A tryptophan on a loop beside the β-strands marks this site on Immunity protein 53 of a polymorphic toxin system, here the target of a nanobody. All structures are computed rather than measured, and each change in binding is a prediction model's judgement of the variant's interface.

Target sequence: MLTNKPLRGYWCECWTEDLSDGMQWPALRASFDAYSAPQADRWVAVTLRTISPALDPDASDQAWAWLYQGRITTRQALMRAEPCAVTVAQDQTRITWTIRPVLFLPLAHRQGPELPPCTQEFKPGTPHASD

Starting nanobody: QVQLQESGGGLVQAGGSLRLSCAASGSTSSINIMGWYRQAPGKEREFVAGITSYDILFYADSVKGRFTISRDNDTVYLQMNSLKPEDTAVYYCAARVQDVENLDDVKDYWGQGTQVTVSS

Co-folded model of the target and the binder:
């Protein structure tokens, strides 16, 4: 049994929406455990750069606005323990990355089938829709 | 198994408000996202709003700014403001259970639906 104390960090998710199909749920595509604000925003930046060659001009502008300027604001918010979201939209596809400060509980099963119990012990704040 | 029970539908004049509720029971700890779909007469069912188990919110573009989804434990609410006749539909609560080790292994559960009618 692990007795390590809880670790502060950031729970990161990537969700996609297919707006052309009204029957589709938003789909969780990836998640990532980050243990610092730079690690969290870097994960978003890397994934955003990976898709950037496929973006049209308007979506590319959205991506680069965040990569150039929004990333700095995101880093500062994460350092204040505030959740963040980044969205890029093209045609009928919308991709949202979310970063939420969390307290990771000690887990013997980090490679196991279940999410960390800390996700059930505190509720994340509302997404960054109003900011 | 997950069971979903909707309530709160009804008749309201354009510009009015309604609040829908959906209570989930059964194996609810595995629910990844809960939310609402709607189906108007003669149209296909469409996504309206969803809230994840981590309180990430998703909205269809047609309802953004007018509808607010929220959650209290295993009950999800849809606050519908500034209602329009185009919002007239049967609203279905829905939930998706997704295996975190295999994100393609999904199961969807549906409620029976509640009628929302917006008169002009």
């Amino acid at each position: 049994m692990l007795t390590n104390k809880p670790l502060r960090g950031y729970w990161c998710e990537c969700w996609t929406e297919d707006l052309s199909d009204g029957m589709q749920w938003p789909a969780l595509r990836a998640s990532f455990d980050a243990y610092s604000a730079p690690q969290a925003d870097r994960w978003v930046a890397v994934t955003l750069r990976t898709i950037s060659p496929a973006l049209d001009p308007d979506a590319s502008d959205q991506a680069w606005a965040w990569l150039y300027q929004g990333r700095i604001t995101t880093r500062q918010a994460l350092m204040r323990a505030e959740p963040c979201a980044v969205t890029v939209a093209q045609d009928q596809t919308r991709i949202t990355w979310t970063i939420r400060p969390v307290l990771f509980l000690p887990l013997a099963h980090r490679q196991g089938p279940e999410l960390p119990p800390c996700t059930q012990e505190f509720k994340p704040g509302t997404p960054h829709a109003s900011d | 198994q997950v069971q979903l029970q909707e309530s709160g539908g009804g008749l309201v004049q354009a510009g009015g408000s309604l609040r829908l509720s959906c209570a989930a029971s059964g194996s609810t700890s595995s629910i990844n996202i809960m939310g609402w779909y709607r189906q108007a007469p003669g149209k296909e069912r469409e996504f309206v709003a969803g809230i994840t188990s981590y309180d990430i919110l998703f909205y269809a573009d047609s309802v953004k700014g007018r509808f607010t989804i929220s959650r209290d434990n295993d009950t999800v609410y849809l606050q519908m403001n500034s209602l329009k006749p185009e919002d007239t539909a049967v609203y279905y609560c829905a939930a998706r259970v997704q295996d975190v080790e295999n994100l393609d292994d999904v199961k969807d559960y549906w409620g029976q639906g509640t009628q929302v009618t917006v008169s002009s």

Numbering runs sequentially along each chain, not by an antibody scheme, and every mutation is in the binder. The loop tryptophan is target W25, surrounded in the starting model by binder I33, Y37, F47, A94 and R96. On the strands, target W15 meets binder I33, T52 and F58, while binder I56 and Y54 reach target T98 and R100, respectively. Each variant is built on and compared with the current lead, initially this starting design.

The first variant combines T to S at position 52, Y to N at position 54 and L to F at position 57, and is predicted to be tolerated. Within CDR2, the smaller S52 and N54 still meet target W15 and R100, respectively, and position 57 has no lasting contact either way. With nothing gained, the mutations are set aside.

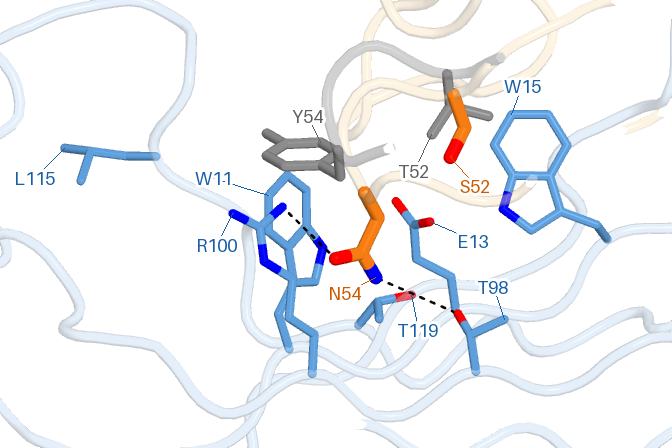
T to S at position 52 and Y to N at position 54, with old side chains gray, new ones orange and target residues, including W15 and R100, blue. In every panel, a dashed line is a polar contact in that particular model; the text follows the consensus of the predictions, so the two can differ.

Mutating R to T at position 96, in CDR3, is predicted to diminish binding sharply. The arginine lies against target W25, and with threonine the model cannot place the binder reliably. A short, branched side chain may be unable to cover the indole ring as arginine does.

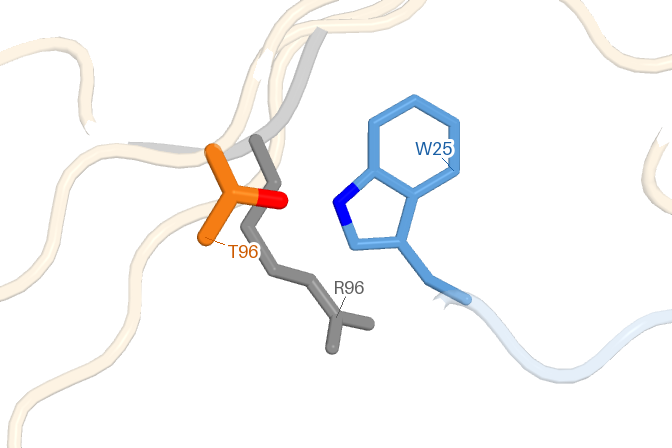
R to T at position 96, beside target W25.

With Y to R at position 54, D to F at position 55 and R to G at position 96, the design ranks far lower. The original Y54 and R96 touch target R100 and W25, but the variant's own contacts are uncertain. Losing R96 could suffice, though a positive charge near target R100 may also hurt.

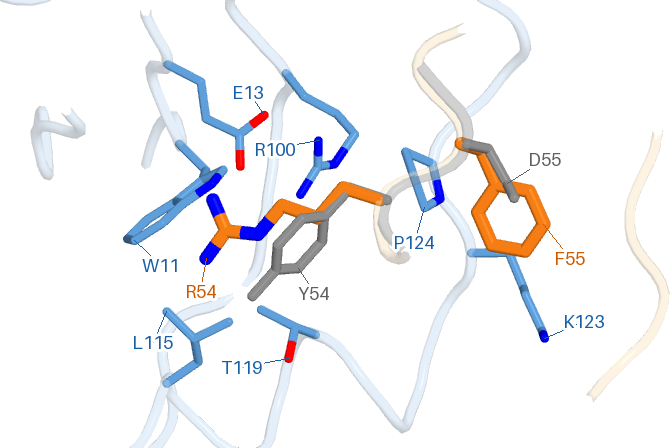
Y to R at position 54 and D to F at position 55, overlaid on the earlier pose near target W11, E13 and R100.

S to E at position 53 leaves the ranking about level. Neither side chain at this CDR2 position holds a contact with the target, which probably explains why the added charge matters little. The current lead stays.

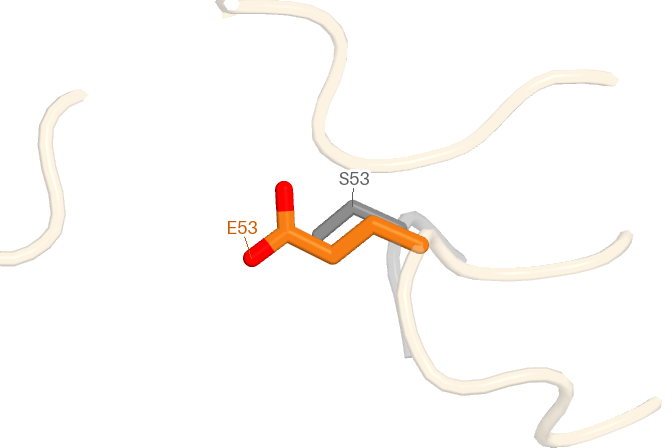
S to E at position 53, with no target residue near enough to draw.

A variant carrying I to V at position 33, Y to W at position 59 and R to L at position 96 is expected to be a much weaker binder. In the current lead, I33 of CDR1 spans target W15, W25 and P26, while Y59 only grazes target E17 and R94. No dependable complex emerges, and although R96 is again missing, the blame cannot be divided.

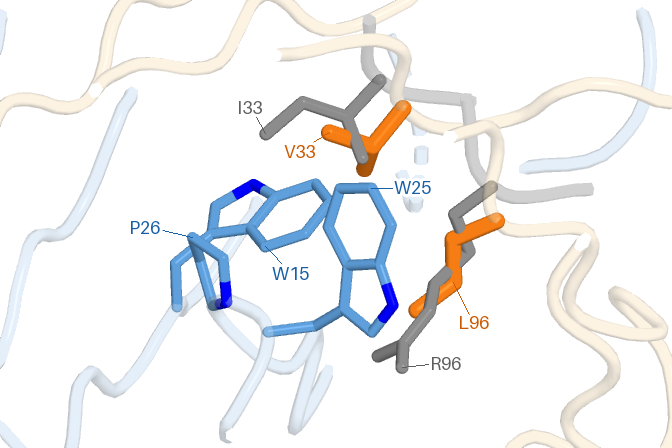
I to V at position 33 and R to L at position 96, with target W15, W25 and P26.

Together, T to N at position 52, L to N at position 57 and V to N at position 100 are predicted to be severely damaging. Of the replaced residues, only T52 has a steady partner, target W15. Asparagine may suit that ring less well than threonine or serine, but the docking is uncertain and the other mutations could alter the loops.

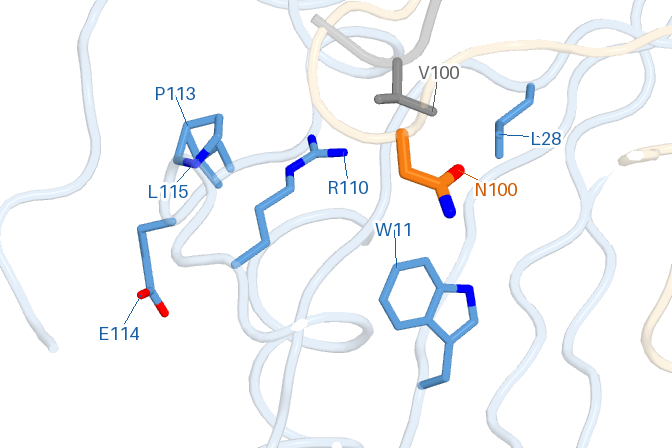
V to N at position 100, near target L28 and R110.

Next come N to M at position 32, D to I at position 55 and F to N at position 58, and the variant ranks far lower. Binder N32 and D55 have little or no contact to lose, whereas F58 rests on target W15, E17 and P26. Its missing ring is a plausible cause, though there is no trustworthy pose to confirm it.

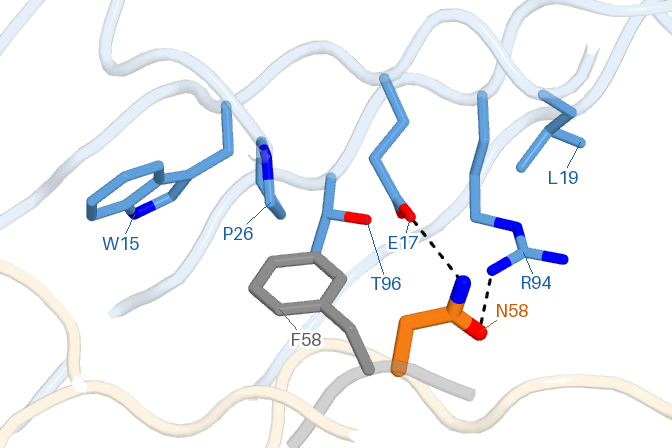
F to N at position 58, among target W15, E17 and P26.

Combining M to Y at position 34, G to Y at position 35 and L to V at position 57 is predicted to diminish binding. M34 and G35 of CDR1 just brush target W25. Two tyrosines might crowd that tryptophan or disturb the nanobody's fold, but the model settles on no clear arrangement.

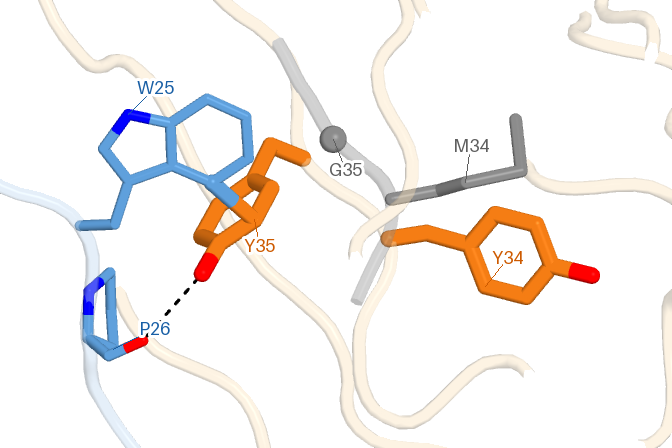
M to Y at position 34 and G to Y at position 35, by target W25 and P26.

A much weaker binder is expected from G to N at position 35, F to S at position 58 and D to Y at position 108. This strips the F58 ring from target W15 and enlarges two residues at the fringe of target W25. Either could be costly, and the resulting placement is too doubtful to tell.

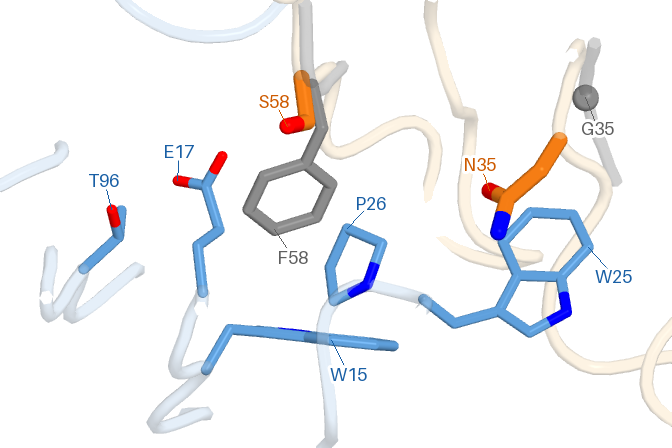
F to S at position 58 and G to N at position 35, overlaid on the earlier pose near target W15, W25 and P26.

The variant with D to P at position 55, A to K at position 94 and D to N at position 108 ranks lower. The small A94 of CDR3 sits against target W25, where a long, charged lysine may not fit. Proline could also reshape CDR2, and the new contacts remain unresolved.

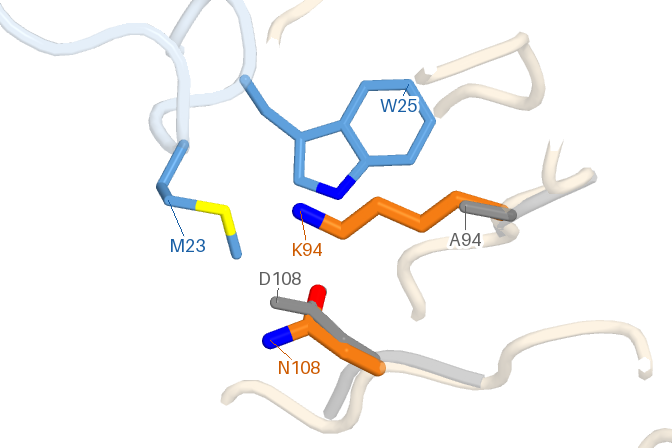
A to K at position 94 and D to N at position 108, overlaid on the earlier pose by target M23 and W25.

Mutating I to L at position 56 is predicted to boost binding. Isoleucine touches target T98, and leucine keeps that contact while also reaching target W15 and T96. The two are the same size, so branching farther from the backbone seems to fit the strand surface better. This variant becomes the current lead.

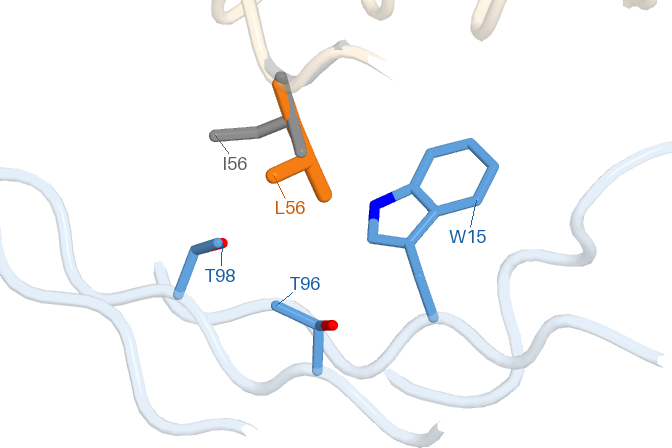
I to L at position 56, with the old binder overlaid on the new pose beside target W15, T96 and T98.

Adding I to F at position 33, S to E at position 53 and E to A at position 101 is predicted to be advantageous. F33 keeps target W15, W25 and P26 as partners, and its ring may fill the space among them more fully. E53 stays out of contact, and A101 of CDR3 skims target R110. Elsewhere, binder Y37 trades its hydrogen bonds to the backbone of target M23 and W25 for that of Q24, binder F47 moves from target W25 to Q24, and binder D108 closes on target W25. F33 is a plausible contributor but is not tested alone. All three mutations join L56 in the current lead.

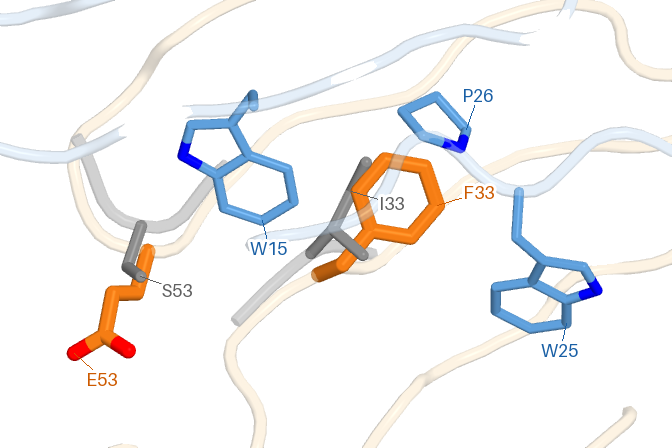
I to F at position 33 and S to E at position 53, with target W15, W25 and P26.

With T to I at position 52, L to D at position 56 and D to N at position 108, the design ranks far lower. The replaced residues cover target W15, T96, T98 and W25, and the variant finds no convincing fit. Burying a carboxylate where leucine lay would be costly, although the other mutations may contribute.

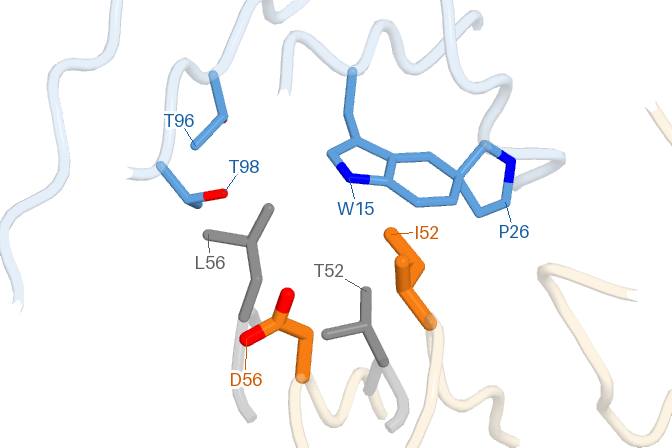
L to D at position 56 and T to I at position 52, near target W15, T96 and T98.

Y to V at position 54 is predicted to be highly damaging. In the current lead, Y54 lies across target W11, E13 and R100. Valine retains target W11 and R100, with a backbone hydrogen bond to the latter, but loses E13. Tyrosine's reach may matter more now than in the starting design, where it met only target R100 and a variant containing asparagine was tolerated.

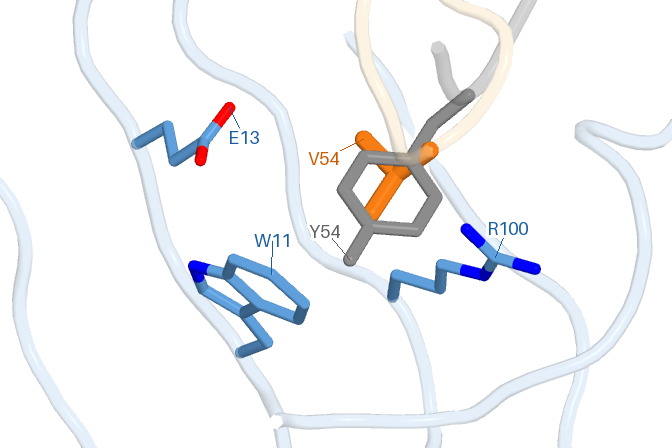
Y to V at position 54, facing target W11, E13 and R100.

F to M at position 58 is expected to give a weaker binder. Methionine meets the same target residues, W15, E17 and P26, while binder F47 loses touch with target Q24. The contacts explain little, though a rigid ring may pack better here than a flexible chain.

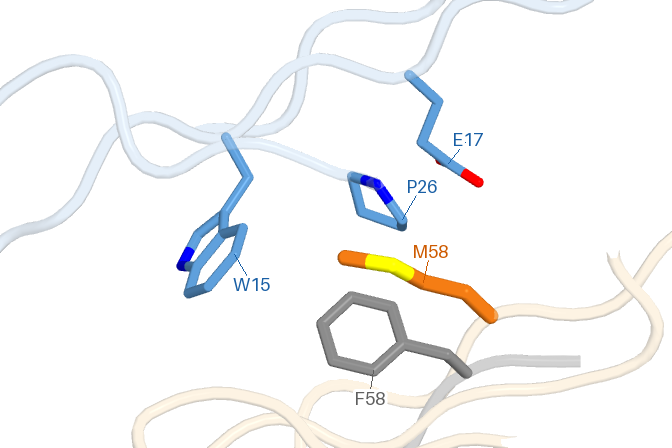
F to M at position 58, against target W15, E17 and P26.

After F to W at position 33, the design ranks far lower. Tryptophan still touches target W15, W25 and P26, but the binder shifts, suggesting that the larger ring does not fit the existing arrangement. A regained salt bridge between binder D61 and target R94 does not compensate.

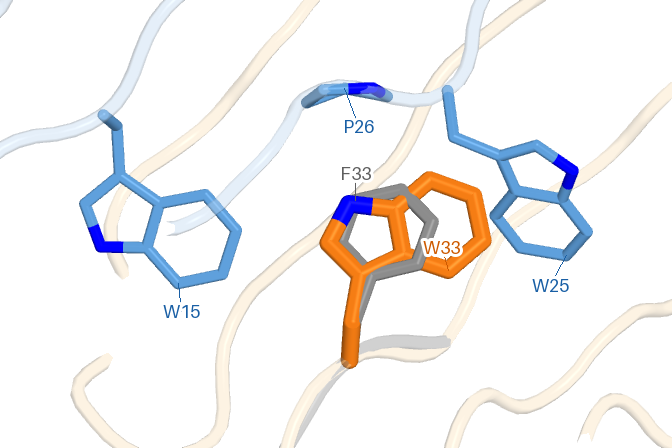
F to W at position 33, with the old binder overlaid on the new pose by target W15, W25 and P26.

Mutating Y to D at position 54 is predicted to diminish binding greatly. Aspartate forms a salt bridge with target R100, and binder E46 picks up target G22. However, packing against target W11 and E13 is lost, and the new carboxylate sits near the like charge of E13. These costs appear to outweigh the ion pair.

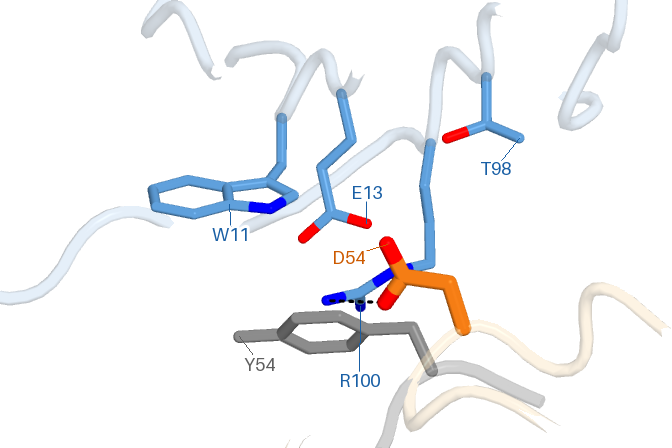
Y to D at position 54, near target W11, E13 and R100.

The best design overall carries I to F at position 33, S to E at position 53, I to L at position 56 and E to A at position 101. It ranks far higher than the start, and its interface is modelled with confidence.

Final nanobody: QVQLQESGGGLVQAGGSLRLSCAASGSTSSINFMGWYRQAPGKEREFVAGITEYDLLFYADSVKGRFTISRDNDTVYLQMNSLKPEDTAVYYCAARVQDVANLDDVKDYWGQGTQVTVSS

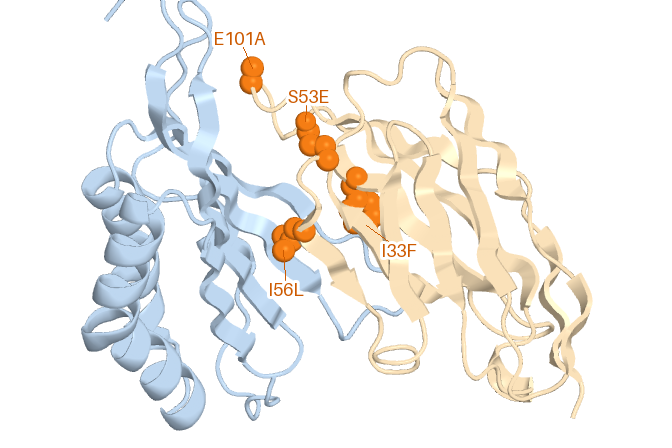
The final complex, with the target pale blue, the binder pale orange and side chains that differ from the start as orange spheres.

The predictions favor a binder that fits closely around target W25, P26 and W15. That means phenylalanine at binder positions 33 and 58, arginine at 96 against target W25, and leucine at 56 across target W15, T96 and T98. In the final setting, tyrosine is preferred at 54, spanning target W11, E13 and R100. Framework Y37, R45, F47 and W110 hold the target loop, though none is tested by mutation. Small residues at binder positions 35, 52 and 94 look prudent, on the evidence of combined mutations only, while 53 accepts serine or glutamate.

The predictions disfavor shortening R96, enlarging F33 to tryptophan, removing the ring at 58, placing valine or aspartate at 54 and, less certainly, putting a charge at 56 or 94. Where a variant gains a salt bridge but disturbs the aromatic packing, predicted binding falls, so that packing is the first thing to preserve.